The target is a WYL domain-containing protein from Bacillota.

Target sequence: MRKSGRCSLKPKLEFADVLATLQTNIKIRIHKSIVDRVLDYCSYENFIPDDKEHYIVSFPFIENDYYYDIVLSFGDKCVCLEPLHVREKMKQRIYDIASLYKK

Starting nanobody, numbered sequentially along the chain: QVQLVESGGGLVQAGGSLRLSCAASGYTSYILISGWYRQAPGKERELVAGIVTVNGKTYYADSVKGRFTISRDNAKNTVYLQMNSLKPEDTAVYYCAALVLGRTLYIYWGQGTQVTVSS

The predicted pose of the binder on its target:
């Protein structure tokens, strides 16, 4: 039952609360040439050098088509390492795109 | 970009049931959360039930838990609210809402459907 009858001191259920439960980070490996593009989405503290030309990045992510499209837009300069299910979904999207070009 | 059309509202006696439907059209691919808000006269609008597109997880306001069930038919882009054991305090305008996460975060609203529960 609602606790109405006076000004509520407890948060109501809102879309914002549900949205907060969906936010996560994924691990991507990027080539240094796209650092400035990736910085549009996170800060440099999310970056760890991997070799002379690459970084491992903890990248903000929500599992919807928009965020998959962002990561896909990085092209061959980015690979998703973790979590496995996101990596697999990226592989499937790339495979489907490549299939359109087989002819 | 997203249009939402509600149906299924009406007048029902206390203890009765209604099923609301919300058909989504337009650019629906970025809908992250769908749900139902309600607003009674003189009260703030409140989220009654929500469902997450990617995993189907559901959320309910305490006042409706056990009585209302939200579900989604992905093929039809339609969200349902099954309302059972209705009480006079459930009387409100019920709005379908969709949270779209793209370049911007935006909530789309239906026009609302009246639900009236007589005692």

Every structure and binding effect here is a computer prediction, not a measurement.

How would binding shift if the starting nanobody, our first template, took on tyrosine 30 to lysine and alanine 97 to leucine? It would likely weaken sharply. In CDR1, Tyr30 lies against the target's Asp65 and Tyr66 and hydrogen-bonds to Asp69, while Ala97 in CDR3 meets its Phe15. The variant cannot be placed reliably, so a lost ring and a crowded Phe15 are only possible explanations.

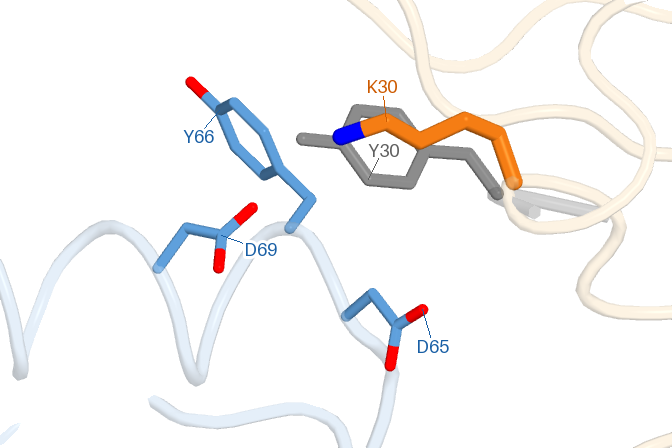
Tyrosine 30 to lysine, overlaid on the template's pose near Asp65, Tyr66 and Asp69, with the old side chain gray, the new orange and target residues blue. These views use one predicted model apiece and draw its polar contacts as dashes; the text goes by what most predictions agree on, which may be fewer bonds.

Would serine 29 to arginine and isoleucine 107 to threonine help or hurt the interaction? Help, the prediction says. Ser29 only grazes the target's Asp65, whereas arginine forms salt bridges with Asp65 and Asp69, despite the like charge of nearby Arg93. Thr107 keeps isoleucine's contact with the target's Phe15. Charge pairing may explain the gain, though neither substitution is tested alone. This design becomes the template.

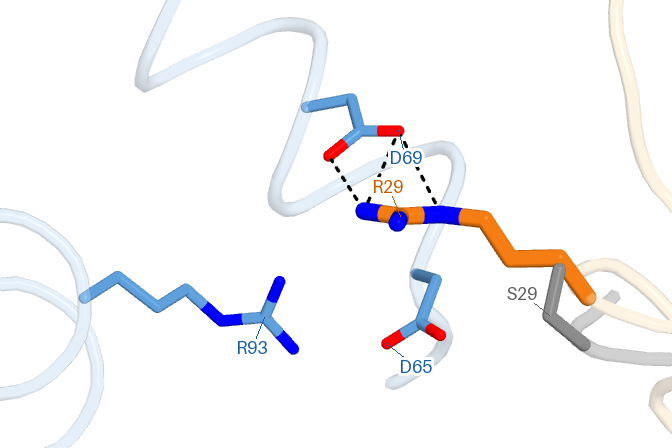
Serine 29 to arginine, with the target's Asp65, Asp69 and Arg93.

What do isoleucine 33 to leucine and serine 34 to threonine do to affinity? Nothing discernible is predicted. Ile33 nestles among the target's helical Phe15, Val18, Leu19 and Leu22; leucine reaches only Phe15 and Val18. Residue 34 skims Phe15 either way. A similar hydrophobic side chain apparently serves at 33, but the template stays.

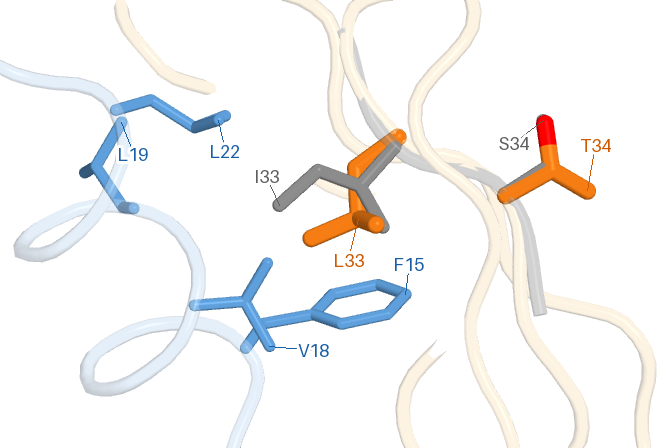
Isoleucine 33 to leucine and serine 34 to threonine, with the target's Phe15, Val18, Leu19 and Leu22.

Would arginine 29 to serine and tyrosine 30 to arginine compromise the binder's hold? Yes, probably severely. Ser29 gives up the salt bridges, and Arg30 touches the target's Tyr66 without tyrosine's contacts to Asp65 and Asp69. The binder's Leu101 also loses its backbone hydrogen bond to the target's Asn64. A positive charge near these aspartates seems insufficient in itself.

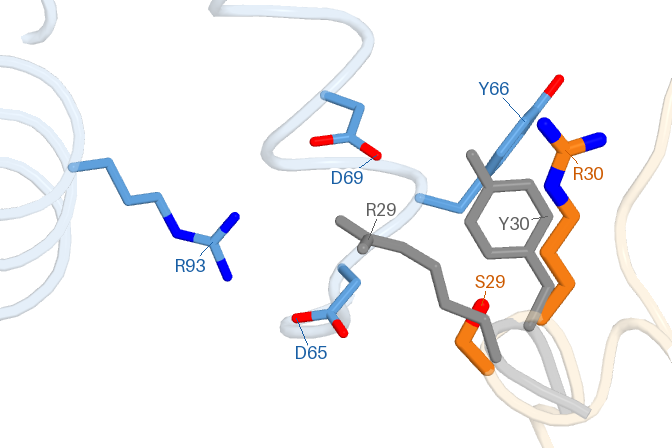
Arginine 29 to serine and tyrosine 30 to arginine, with the target's Asp65, Tyr66, Asp69 and Arg93.

How would binding respond to isoleucine 33 to glutamate and glycine 102 to tyrosine? It would likely become much weaker. Glu33 retains the target's Phe15 and Val18 but brings a charge into a greasy patch, which is usually costly. Tyr102 rests on the target's Tyr66, which glycine only brushed, yet the binder's Tyr37 and Tyr59 lose hydrogen bonds to the target's Glu14 and Thr21.

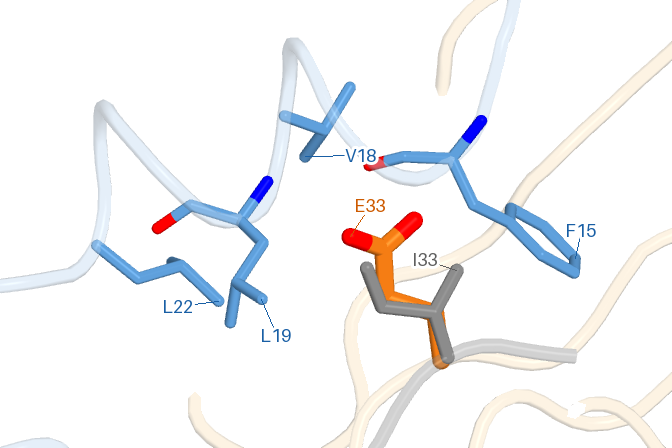
Isoleucine 33 to glutamate, with the target's Phe15, Val18, Leu19 and Leu22.

Would alanine 98 to aspartate and threonine 107 to isoleucine help or hurt? Hurt badly, by prediction. In the template, Ala98 sits at the edge of the target's Phe15 and Thr107 lies against it; the variant yields no dependable complex. Since the starting nanobody accommodates Ile107, the new charge at 98 is the likelier culprit.

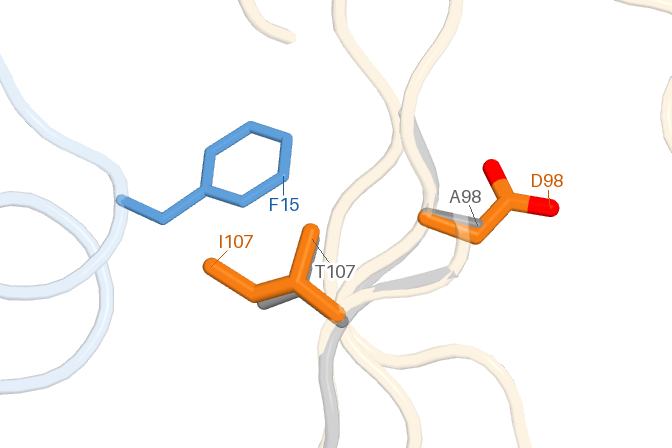
Alanine 98 to aspartate and threonine 107 to isoleucine, overlaid on the template's pose beside the target's Phe15.

What happens to affinity with arginine 29 to asparagine and serine 34 to isoleucine? Predicted affinity decreases. Neutral Asn29 cannot form the salt bridges and hardly reaches the target's Asp65. Ile34 remains marginal to its Phe15, and the binder's Tyr59 leaves the target's Leu13. Either lost charge or added bulk could be responsible.

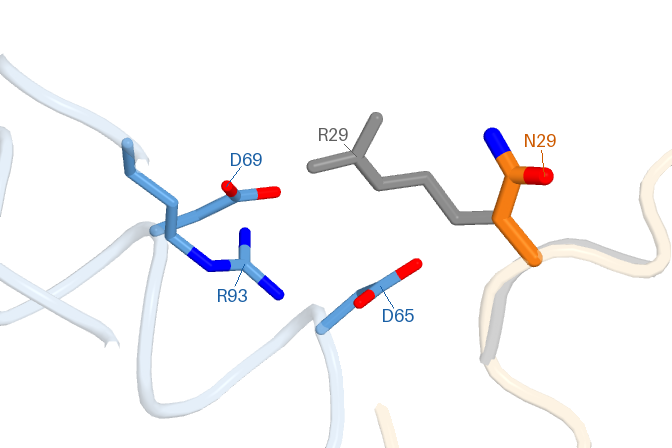
Arginine 29 to asparagine, with the target's Asp65, Asp69 and Arg93.

Would tyrosine 30 to histidine and leucine 99 to isoleucine loosen the hold? Yes, likely by a lot. No trustworthy arrangement emerges, leaving only the old contacts to reason from. Histidine may be too short to reproduce tyrosine's bond to the target's Asp69, while isoleucine's earlier branch may fit poorly where Leu99 meets the target's Phe15 and Leu19.

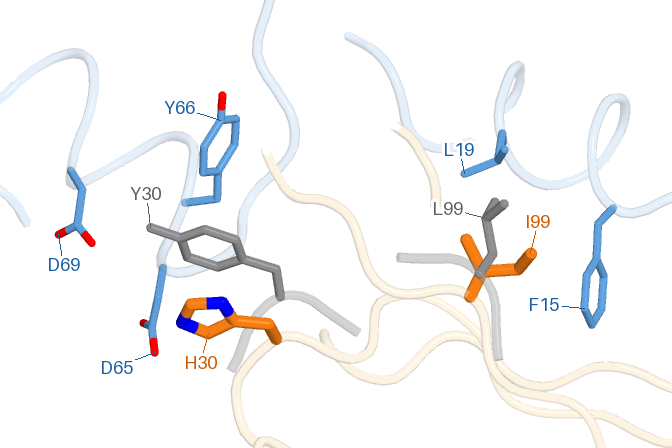
Tyrosine 30 to histidine and leucine 99 to isoleucine, with the target's Phe15, Leu19, Asp65, Tyr66 and Asp69.

How would binding change with isoleucine 33 to tyrosine and glycine 102 to leucine? It would probably fall steeply. The variant's placement is uncertain. Tyrosine may be too large and polar for the target's patch around Val18 and Leu19, and leucine removes glycine's backbone freedom beside the target's Tyr66.

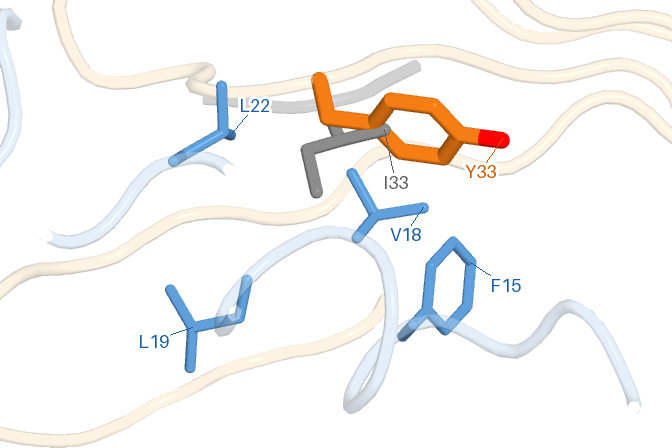
Isoleucine 33 to tyrosine, with the target's Phe15, Val18, Leu19 and Leu22.

Would arginine 103 to proline and leucine 105 to threonine help or hurt? They are expected to help. Pro103 settles against the target's Tyr66, which arginine scarcely met, while Thr105 gives up leucine's contact with its Leu19. The backbone hydrogen bond to the target's Asn64 from the binder's Leu101 disappears, and one from Ile31 appears. Proline may stiffen CDR3 in a useful shape, though the credit belongs to the pair. This design is now the template.

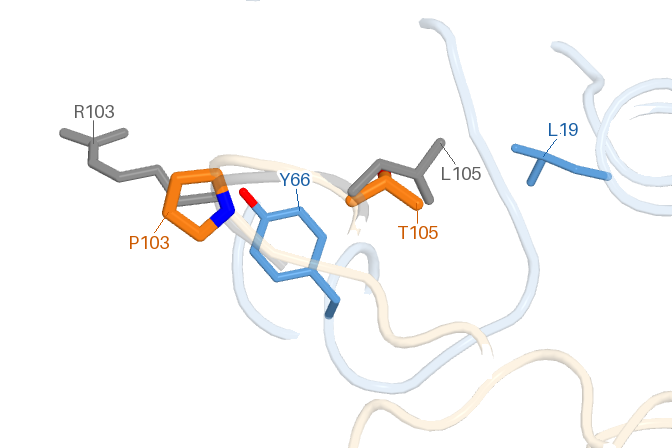
Arginine 103 to proline and leucine 105 to threonine, with the target's Leu19 and Tyr66.

How does affinity fare with valine 52 to tryptophan and glycine 102 to tyrosine? It drops heavily in the model. In CDR2, Trp52 keeps valine's contact with the target's Leu22 and adds Glu63. Tyr102 leans on the target's Tyr66 but loses the backbone hydrogen bond that Gly102 makes to it in this template. The binder's Ile31 also loses its bond to the target's Asn64, suggesting that bulk disturbs the backbone fit.

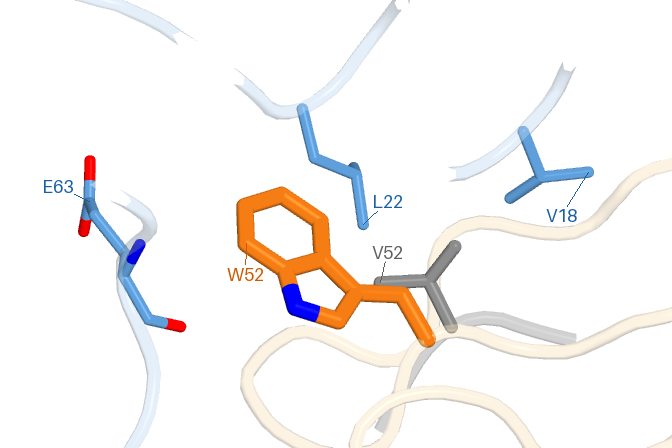
Valine 52 to tryptophan, with the target's Val18, Leu22 and Glu63.

Would arginine 29 to isoleucine and glycine 35 to phenylalanine compromise the hold? Yes, most likely drastically. No convincing binding geometry is found. Isoleucine cannot pair with the target's Asp65 and Asp69, and a ring may not fit where Gly35 just borders its Phe15.

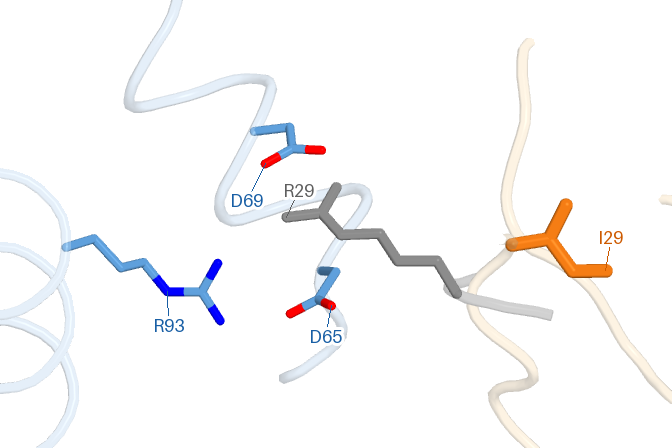
Arginine 29 to isoleucine, overlaid on the template's pose near the target's Asp65, Asp69 and Arg93.

How would binding shift with glycine 35 to tyrosine and tyrosine 59 to isoleucine? It would likely weaken greatly. Tyr35 does reach the target's Phe15, but the binder moves, and its Tyr37 and Ala97 lose, respectively, a hydrogen bond and a contact there. Ile59 lacks the hydroxyl that bonded to the target's Thr21 and nearly leaves Val18. The new ring may wedge the partners apart.

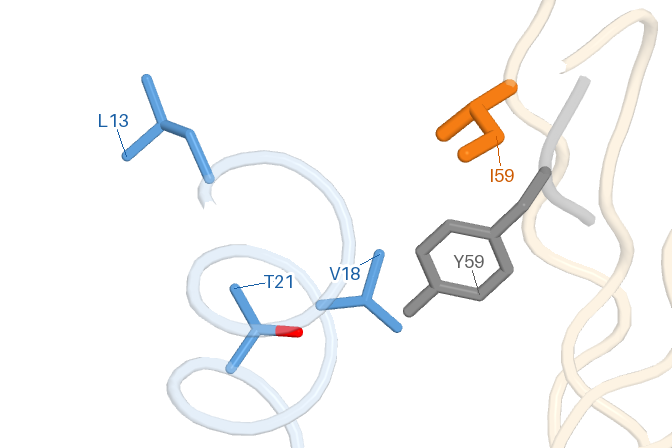
Tyrosine 59 to isoleucine, with the target's Leu13, Val18 and Thr21.

Would valine 54 to tryptophan and glycine 102 to alanine help or hurt? Hurt considerably, the model suggests. Trp54 trades valine's contact with the target's Glu63 for Leu22, Ile62 and Asn64. Ala102 loses the backbone bond to the target's Tyr66, although the binder's Leu101 gains one, and its Arg29 parts from the target's Asp65. Even a methyl group may be unwelcome at 102, but tryptophan could also cause the rearrangement.

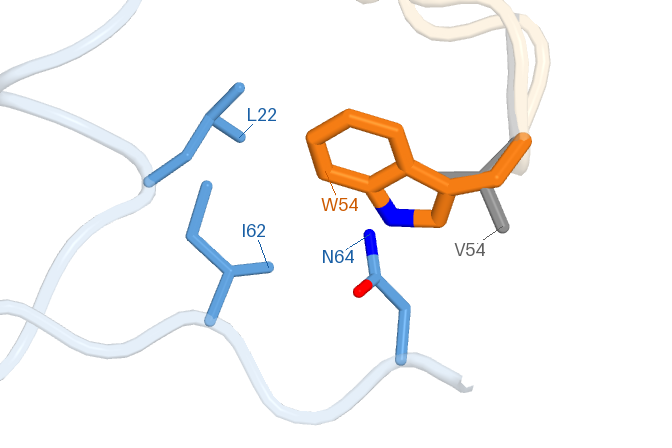
Valine 54 to tryptophan, with the old binder overlaid on the new pose near the target's Leu22, Ile62 and Asn64.

What is the effect of arginine 29 to serine and valine 54 to glycine on affinity? Little or none is predicted, and the template stays. The salt bridges to the target's Asp65 and Asp69 vanish, as does the contact with its Glu63, so the contacts do not explain the result. Arg29 may be dispensable in this template, perhaps because the target's Arg93 offsets its benefit, or Gly54 may compensate.

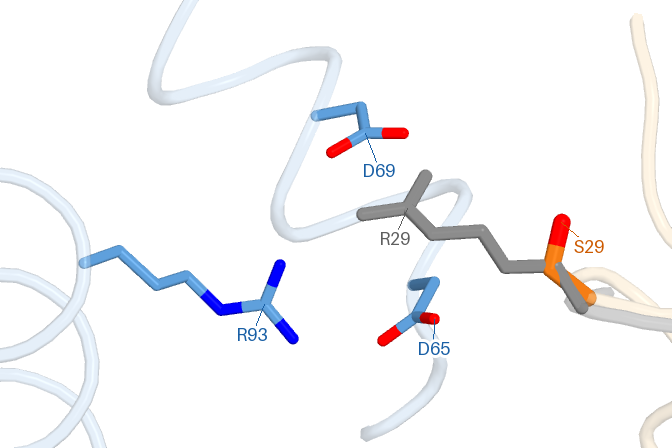
Arginine 29 to serine, with the target's Asp65, Asp69 and Arg93.

Would tyrosine 30 to leucine and leucine 32 to glycine undermine the hold? Yes, probably to a large degree. Leu30 keeps only the target's Tyr66, forfeiting Asp65 and the hydrogen bonds to Asn64 and Asp69. Gly32 has no side chain to cover the target's Leu22 and Ile62. CDR1 thus loses polar and hydrophobic anchors together, which plausibly explains the decline.

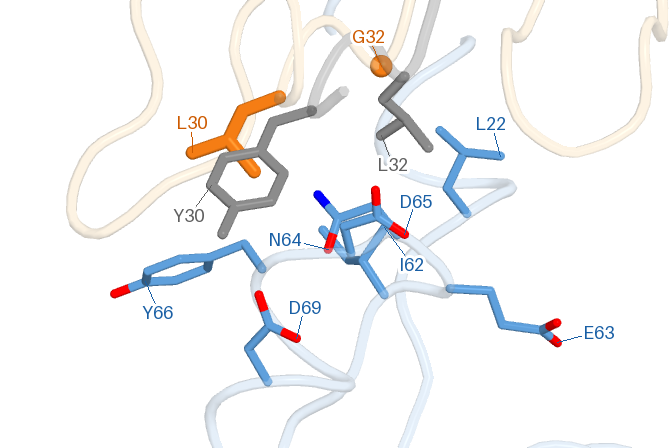
Tyrosine 30 to leucine and leucine 32 to glycine, with the target's Leu22, Ile62, Glu63, Asn64, Asp65, Tyr66 and Asp69.

Where would valine 52 to alanine and leucine 99 to phenylalanine take binding? Probably far down. Ala52 still touches the target's Leu22, and Phe99 adds Leu19 to leucine's contact with Phe15. However, the binder's Ile31 and Tyr37 lose hydrogen bonds to the target's Asn64 and Phe15. The larger ring may gain surface at its neighbors' expense.

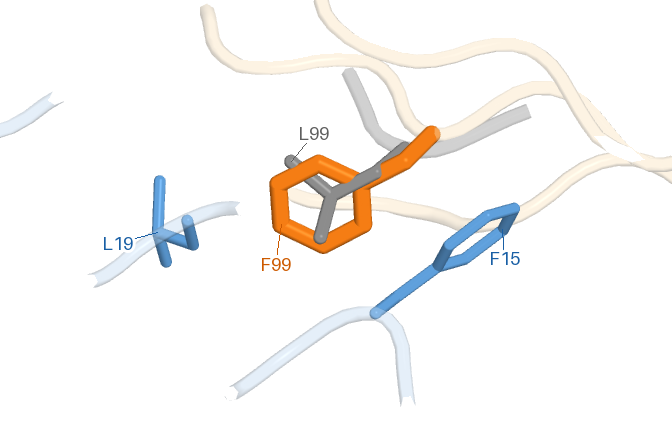
Leucine 99 to phenylalanine, with the target's Phe15 and Leu19.

Would isoleucine 31 to leucine and isoleucine 33 to phenylalanine help or hurt? They are predicted to hurt. Leu31 preserves the backbone bond to the target's Asn64, while Phe33 keeps Phe15 and Val18 but misses Leu19 and Leu22. Leu33 missed those too without evident cost, so the ring's shape, or the substitution at 31, may matter more.

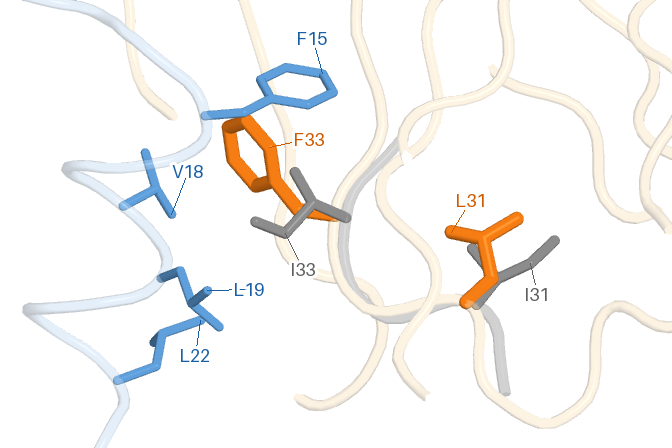
Isoleucine 31 to leucine and isoleucine 33 to phenylalanine, with the target's Phe15, Val18, Leu19 and Leu22.

What becomes of affinity with isoleucine 33 to valine and leucine 101 to phenylalanine? Computed affinity decreases markedly. The shorter Val33 reaches only the target's Phe15 and Val18. Phe101 retains leucine's contacts with the target's Ile62, Tyr66 and Tyr67, adds Leu19 and bonds through its backbone to Asn64. Meanwhile, the binder's Ile31 loses its bond to Asn64 and Tyr30 its close fit against the target's Asp69, hinting that CDR1 is nudged aside.

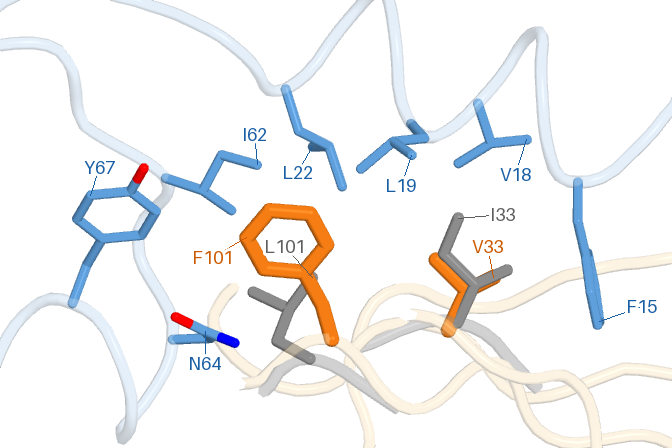
Isoleucine 33 to valine and leucine 101 to phenylalanine, with the target's Phe15, Val18, Leu19, Leu22, Ile62, Asn64 and Tyr67.

The best design carries serine 29 to arginine, arginine 103 to proline, leucine 105 to threonine and isoleucine 107 to threonine. It is predicted to bind far better than the starting nanobody, with a confidently modelled interface.

Final sequence: QVQLVESGGGLVQAGGSLRLSCAASGYTRYILISGWYRQAPGKERELVAGIVTVNGKTYYADSVKGRFTISRDNAKNTVYLQMNSLKPEDTAVYYCAALVLGPTTYTYWGQGTQVTVSS

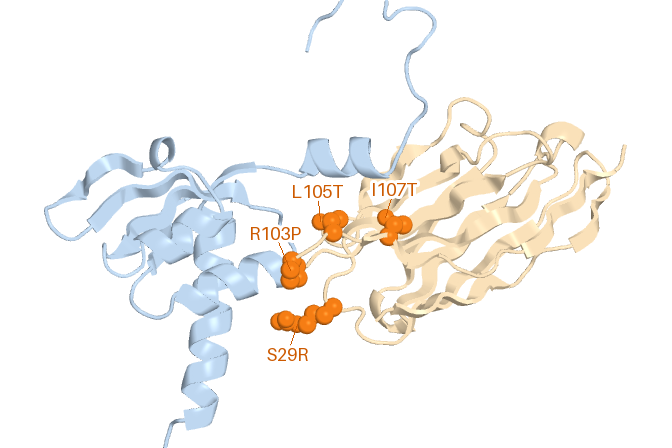
The final complex, with the target pale blue, the binder pale orange and side chains that differ from the start as orange spheres.

So what does this target want? On its hydrophobic patch of Phe15, Val18, Leu19 and Leu22, the predictions favor modest aliphatic side chains: the binder's Leu32, isoleucine or leucine at 33, Val52, Ala97 and Leu99. The binder's Leu47 and Thr107 also flank Phe15, while its Tyr37 and Tyr59 hydrogen-bond to the target's Glu14 and Thr21.

Along the target's stretch from Ile62 to Asp69, they favor a binder with Tyr30, Leu101, Gly102 and Pro103, the last tested only with Thr105. Backbone hydrogen bonds to the target's Asn64 and Tyr66 complete the fit. Arginine at binder position 29 suits the target's aspartates but appears optional.

Because substitutions come in pairs, individual blame remains an inference. Still, the predictions argue against replacing the binder's Tyr30 or Gly102, putting negative charge at 33 or 98, or introducing large rings at 33, 35, 52, 54, 99 or 101.